# A minibinder against a mycobacterial ABM domain

The binder covers a mixed surface on an ABM domain-containing protein from Mycobacteriaceae: a largely hydrophobic helical patch, ringed by charged side chains and flanked by a strand. It has 81 residues and meets this surface mainly through its first helix, helped by the following loop and strand.

Target sequence: MSAPEGDVVAVTMFCLKPGVDPAEFERFSTELDQPTCLAVDVVLSFDAYRVTSAPDGSPADVLEVMHVADWAAWEQLRDNDPAFAPVMDGFTRLVDLSTVRTWFTHTIIADTHH

Starting binder: RNFKLIEEIKKIEGGIWRVVTSDDKMALFLLQLMERVARKNGLNYDAHVEHIIEDGKQIFYLTKEFFKKFNKELQKKKAAQ

This is the structural model for those sequences.
């Protein structure tokens, strides 16, 4: 099966480890994770959101949305570029990995004739 | 990437496979590889993978069908190193 031909929007959800201060994750996200990812040409946008209101049993503390022009190229770079080692270190320190889920989506585009 | 950090790959009852590591970076690699395998094969990740943390260990339980595909990709990663 060939990779998708167009860009991909990946939506990732996860919980922080018990006892992790959400402010610490927010600093990691804003000061390291987002700037590192956004420096890569194939990463078109990357936004992170804290879940602030949810029914009991919310499946996530954080929701991340990454728009990537070429997912295979992104994965190769993320997996192999040493610039991402600190990002992976921070993520594994703060996040409960058993809660991580990712949906791969395509953008639904409204018809515009302009 | 040090694949010796995978402490256990073992078939258990019901044809389920158990994969264990105590190294969080290896766990992240396995998680991402499993998600990639699910996507490439049109499989529902949650139907095939149960991921828990117990006594400092990251434990993945995989269905037989999923393990076959996952292990093939894992061996490719080992060989590419």
């Amino acid at each position: 099966m060939s990779a998708p031909e167009g860009d991909v929007v990946a939506v990732t959800m996860f919980c922080l480890k018990p006892g992790v201060d959400p402010a610490e994750f927010e600093r990691f996200s804003t000061e390291l994770d987002q700037p590192t990812c956004l420096a890569v040409d194939v990463v078109l946008s990357f936004d992170a959101y804290r879940v602030t209101s949810a029914p009991d049993g919310s499946p996530a503390d954080v929701l991340e949305v990454m728009h990537v022009a070429d997912w295979a190229a992104w994965e190769q770079l993320r997996d192999n570029d040493p610039a991402f080692a600190p990002v992976m270190d921070g993520f594994t320190r703060l996040v409960d990995l058993s809660t991580v889920r990712t949906w791969f989506t395509h953008t639904i585009i409204a018809d515009t004739h302009h | 990437r040090n694949f010796k950090l995978i402490e256990e790959i073992k078939k258990i009852e019901g044809g389920i496979w158990r994969v264990v590591t105590s190294d969080d970076k290896m766990a992240l690699f396995l998680l991402q590889l499993m998600e990639r395998v699910a996507r490439k094969n049109g499989l529902n990740y949650d139907a095939h993978v149960e991921h828990i943390i117990e006594d400092g260990k990251q434990i993945f339980y995989l269905t037989k069908e999923f393990f076959k595909k996952f292990n093939k990709e894992l061996q490719k990663k080992k060989a590419a190193q």

Every structure and outcome here is computed, and none comes from an experiment. Each variant is built on the running best, and residues belong to the binder unless assigned to the target.

## The first helix and its neighboring loop

We begin with Asp24Gln, Ala27Phe and Leu31Ile. Asp24 forms a salt bridge with target Lys17 and rests on target Thr92, Ala27 grazes target Leu97, and Leu31 lies against target Val100. The result is predicted to be a far looser binder, with no dependable placement. Lost charge pairing or crowding by the ring could be responsible.

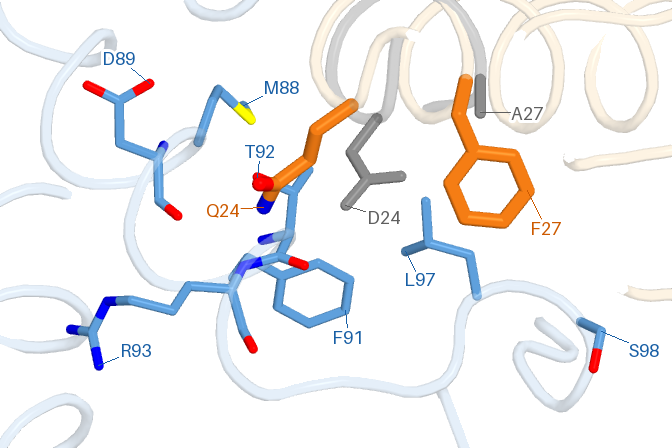
Asp24Gln and Ala27Phe, overlaid on the earlier pose near target Thr92 and Leu97, with old side chains gray, new ones orange and target residues blue. The close-ups each come from a single predicted structure, whose polar contacts are dashed; some don't hold up in repeat predictions, and the text doesn't count them.

Ser22Ala changes a loop residue with no lasting target contact, while Gln32Phe replaces one that skims target Arg78 and Asp79. Swapping them in is expected to strengthen binding, and this becomes the running best. Phe32 settles against target Arg78, and Arg1 gains a hydrogen bond to the backbone of target Asp79. Aromatic rings pair well with arginine, a plausible explanation, though Ala22 may contribute indirectly.

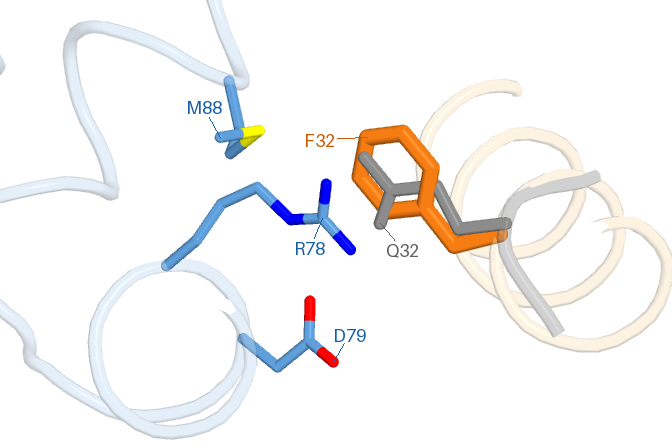
Gln32Phe beside target Arg78, Asp79 and Met88.

Lys25Ala, Ala27Met and Asp46Ile alter the salt bridge from Lys25 to target Asp89, the light touch on target Leu97, and the salt bridge and packing between Asp46 and target Arg101. This variant loses a great deal of predicted affinity and cannot be placed reliably. Giving up both charge pairs may be the cause, as may the bulk at position 27.

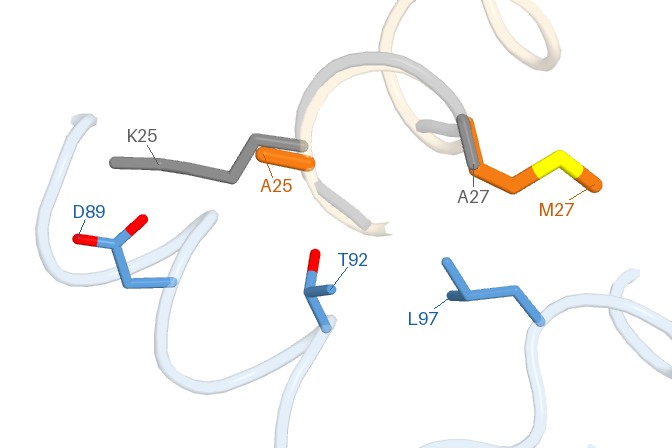
Lys25Ala and Ala27Met near target Asp89, Thr92 and Leu97.

Asp46Trp and His51Trp enlarge the partner of target Arg101 and a histidine lying on target Leu97 and Ser98. With both applied, modelled binding is greatly reduced. Trp46 touches target Arg101 and Trp103, and Trp51 keeps the histidine's neighbors, but the salt bridge goes, along with the Arg1 hydrogen bond and Tyr45's contact with target Arg101. Added surface apparently cannot repay those losses.

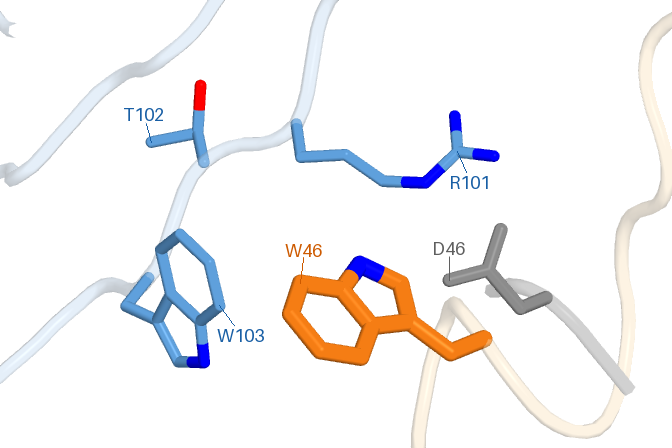
Asp46Trp beside target Arg101, Thr102 and Trp103.

## The hydrophobic patch and the target's strand

Leu28Ala and Leu31Lys replace the leucine nestled among target Met88, Phe91, Thr92 and Leu97, and the one on target Val100. They give a far looser binder in the prediction, with no settled pose. Shrinking one side chain and charging the other probably spoils the hydrophobic center.

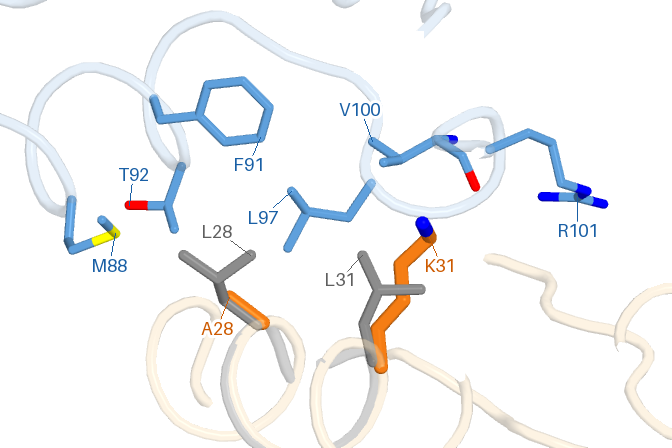
Leu28Ala and Leu31Lys, overlaid on the earlier pose near target Met88, Phe91, Leu97 and Val100.

Arg1Pro changes the residue bonded to the backbone of target Asp79, and Tyr45Phe takes the hydroxyl off the ring against target Arg101. The swap is expected to weaken binding. Pro1 holds no steady contact, Phe45 only brushes the arginine, and Glu35 leaves target Phe104. Either mutation could account for the cost.

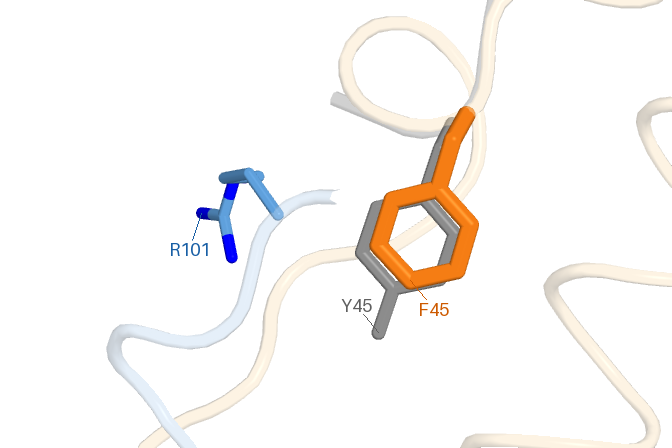
Tyr45Phe beside target Arg101.

Glu35Lys reverses a charge that sits near target Glu75 and against target Phe104; Asn41Glu changes a helix position clear of the target. The variant loses much of its computed affinity. Lys35 hydrogen-bonds to the backbone of target Val100 but abandons the phenylalanine, and Tyr45 leaves target Arg101. Those losses may outweigh any relief of repulsion.

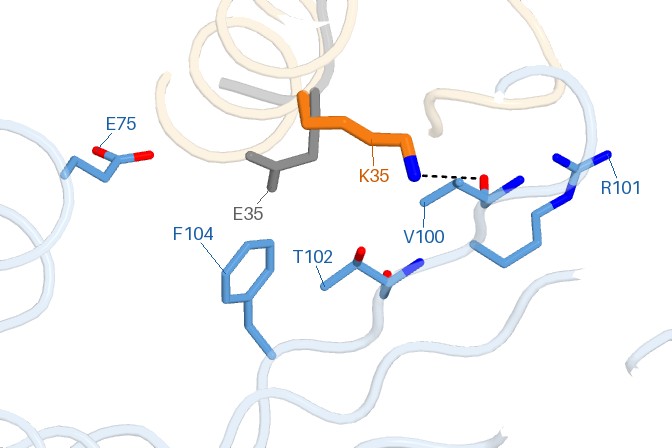
Glu35Lys among target Glu75, Val100, Arg101 and Phe104.

Leu28Ser alters the leucine in the hydrophobic patch, and Arg39Lys an arginine that pairs with target Glu5 and Glu75 and leans on target Phe104. With these applied, predicted binding falls sharply and no convincing pose emerges. A small polar serine seems ill suited to the patch, though the lysine may share the blame.

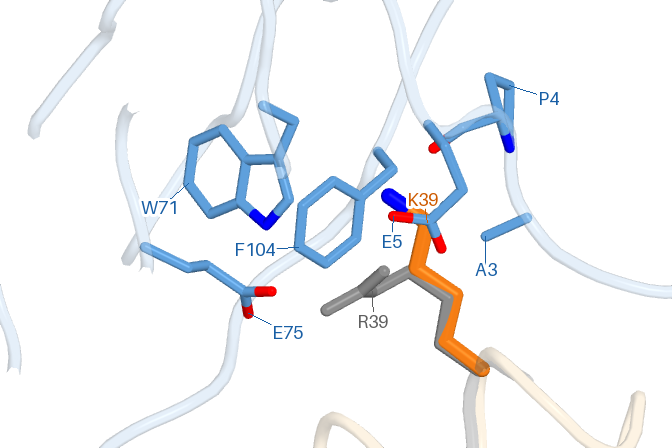
Arg39Lys, overlaid on the earlier pose near target Glu5, Trp71, Glu75 and Phe104.

Glu35Tyr and Arg39Ala change both residues on target Phe104, while Ile53Lys changes one on target Ser98. The resulting binder is predicted to be looser. Tyr35 lies along the target's strand, bonding to the backbone of its Val100 and Thr102. However, Ala39 cannot form salt bridges, Lys53 disengages, and Arg36 loses target Asp79, which together probably outweigh the gain.

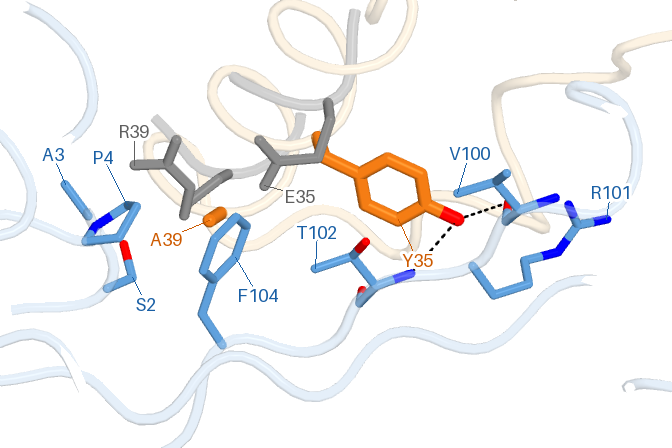
Arg39Ala and Glu35Tyr near target Pro4, Val100, Thr102 and Phe104.

Leu28Met and Arg39Val again replace the patch leucine and the arginine paired with the target's glutamates. Swapping them in leaves a much weaker binder in the model. Met28 keeps the leucine's partners and Val39 meets target Ala3 and Phe104, but the pose shifts and position 39 loses its salt bridges. Hydrophobic contact alone seems insufficient to hold the helix in place.

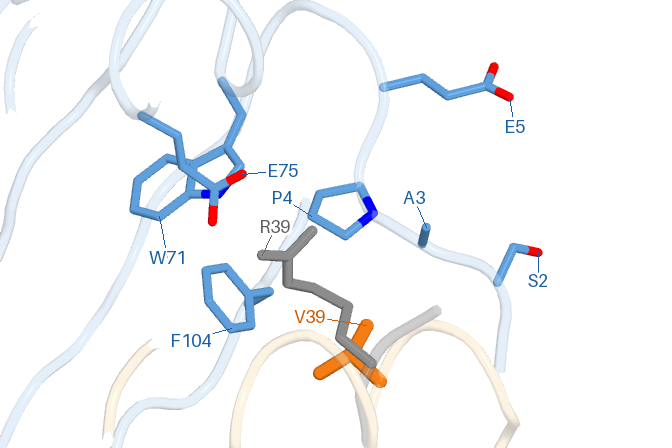
Arg39Val near target Ala3, Glu5, Glu75 and Phe104.

## The rim and the middle of the first helix

Lys40Thr changes a residue that just reaches target Glu5, and Ile53Arg the one resting on target Ser98. This variant roughly keeps its predicted affinity and is not carried forward. Thr40 skims target Ser2 and Glu5, while Arg53 approaches the like charge of target Lys17. These edge positions appear tolerant.

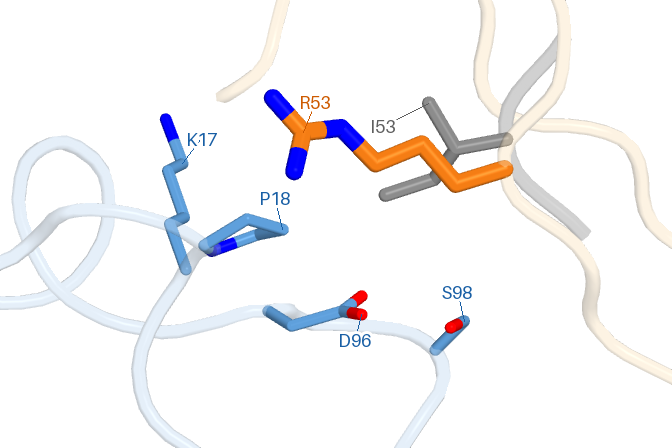
Ile53Arg near target Lys17, Asp96 and Ser98.

Phe32Pro, Lys40Val and Tyr45Met replace the ring on target Arg78, the lysine near target Glu5 and the ring on target Arg101. With all three applied, computed binding is greatly reduced and the placement becomes uncertain. Proline probably disturbs the helix, on top of the missing rings.

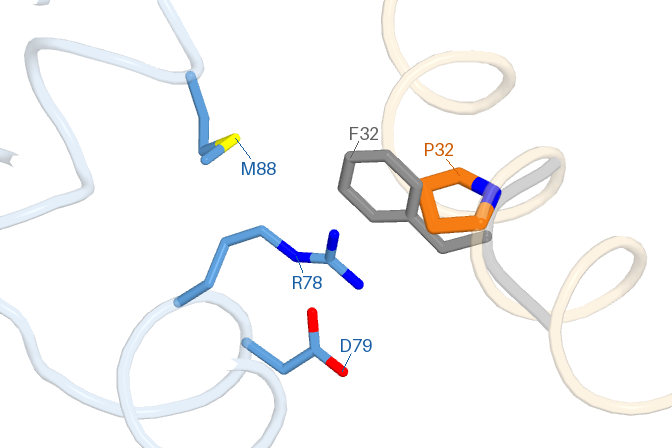
Phe32Pro, overlaid on the earlier pose near target Arg78, Asp79 and Met88.

Phe32Asp with Tyr45Met exchanges those same rings on the target's arginines. This too is predicted to be a far looser binder, without a reliable pose. Aspartate may be repelled by target Asp79, but because both variants carry Met45, the effect of position 32 cannot be separated.

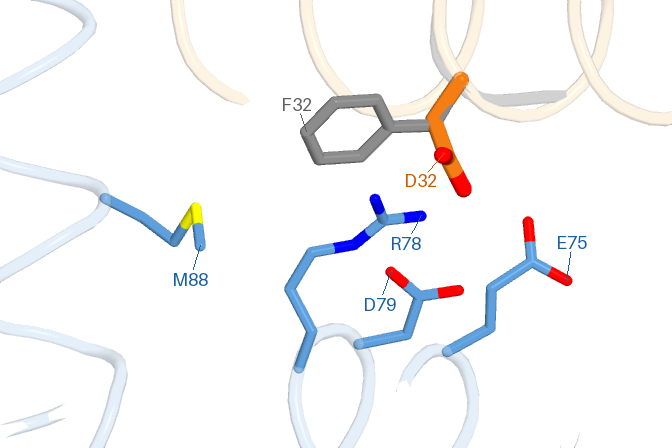
Phe32Asp, overlaid on the earlier pose near target Glu75, Arg78 and Asp79.

Ala27Arg and Leu28Trp enlarge the alanine beside target Leu97 and the leucine in the hydrophobic patch. The swap is expected to weaken binding severely, and it yields no trustworthy arrangement. There is probably too little room under the helix.

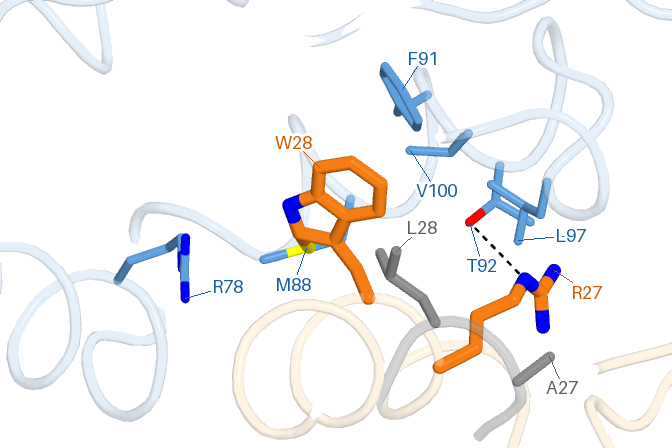
Leu28Trp and Ala27Arg near target Met88, Phe91, Thr92 and Leu97.

## Polar contacts along the first helix

Arg36His comes with Ile52Leu and Lys78Ile. Arg36 pairs with target Glu75 and Asp79 but sits close to target Arg78; Ile52 grazes target Ser98, and the binder's Lys78 makes no steady contact. The variant gains predicted affinity and becomes the running best. His36 hydrogen-bonds to target Glu75, and Glu35 trades target Glu75 and Phe104 for a hydrogen bond to target Thr102. Reduced repulsion may explain this, although Leu52 and Ile78 could help without touching the target.

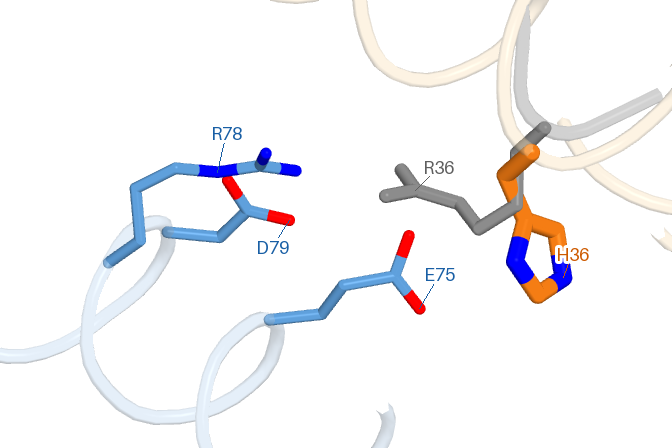
Arg36His beside target Glu75, Arg78 and Asp79.

Lys25Ser, Glu35Gln and Ile53Ala change the partners of target Asp89, Thr102 and Ser98, respectively. With them applied, modelled binding is about maintained, and the running best stands. Gln35 keeps the hydrogen bond, Ser25 loses contact, and Ala53 only brushes target Asp96 and Ser98. Either the lost contacts matter little or the glutamine offsets them.

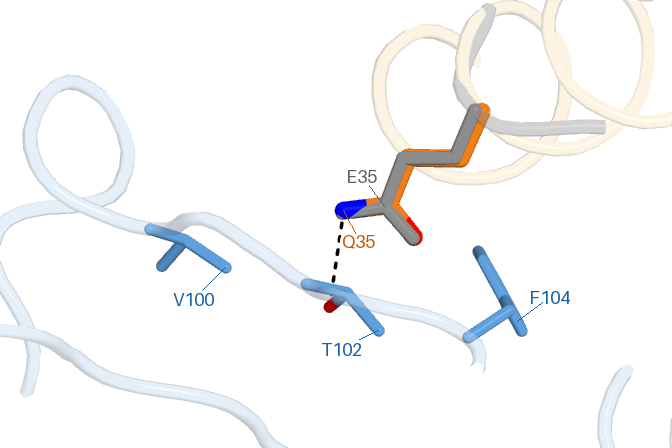
Glu35Gln near target Val100, Thr102 and Phe104.

Glu35Gln, again at the partner of target Thr102, is now paired with Lys64Glu, at a second-helix position without lasting target contact. The result is a tighter binder in the prediction and becomes the running best. Gln35 retains the hydrogen bond, and Glu64 stays off the target. The contacts do not explain the gain; a neutral amide may suit the nearby acidic surface, or Glu64 may act indirectly.

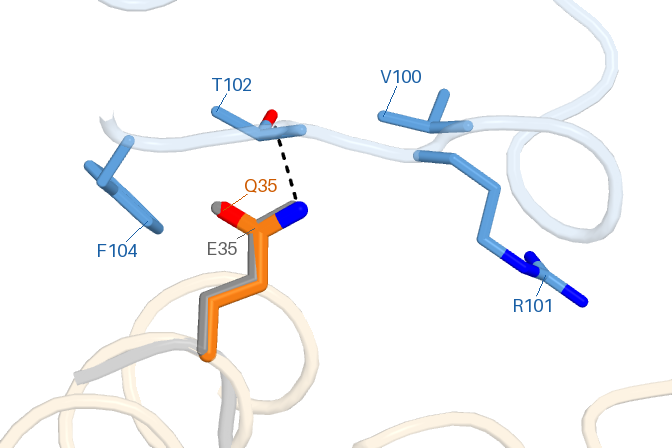
Glu35Gln beside target Val100, Arg101, Thr102 and Phe104.

## The interface as a whole

The best design carries Ser22Ala, Gln32Phe, Glu35Gln, Arg36His, Ile52Leu, Lys64Glu and Lys78Ile. It is predicted to bind far better than the start, with a confidently modelled interface.

Final binder: RNFKLIEEIKKIEGGIWRVVTADDKMALFLLFLMQHVARKNGLNYDAHVEHLIEDGKQIFYLTEEFFKKFNKELQKKIAAQ

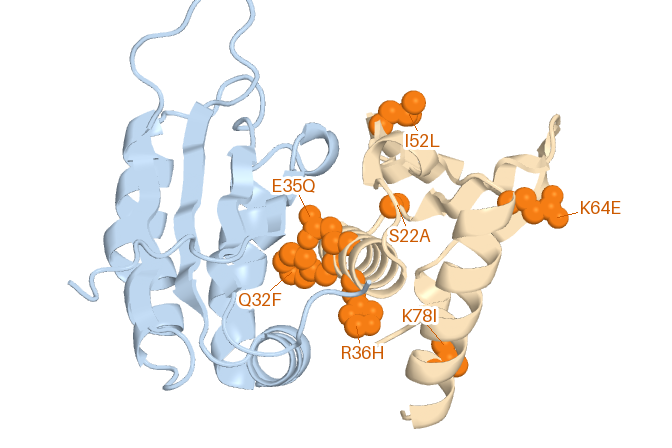
The final complex, with the target pale blue, the binder pale orange and side chains that differ from the start as orange spheres.

The predictions favor a helix with Leu28 in the patch formed by target Met88, Phe91, Thr92 and Leu97, Leu31 on target Val100, a small residue at 27, and an aromatic ring at 32 against target Arg78 and Met88. Further along, they favor hydrogen bonding from Gln35 to target Thr102 and from His36 to target Glu75, with Arg39 lying on target Trp71 and Phe104.

Around that core, they favor keeping Asp24 paired with target Lys17, Tyr45 and Asp46 on target Arg101, and Arg1 at the backbone of target Asp79. Positions 40 and 53, and perhaps 25, look more forgiving. Since the mutations came in groups, the warnings are inferences: avoid bulk at 27, replacing the leucine at 28, proline or an acid at 32, lysine at 35, short side chains at 39, and trading the charge at 46 for hydrophobic surface.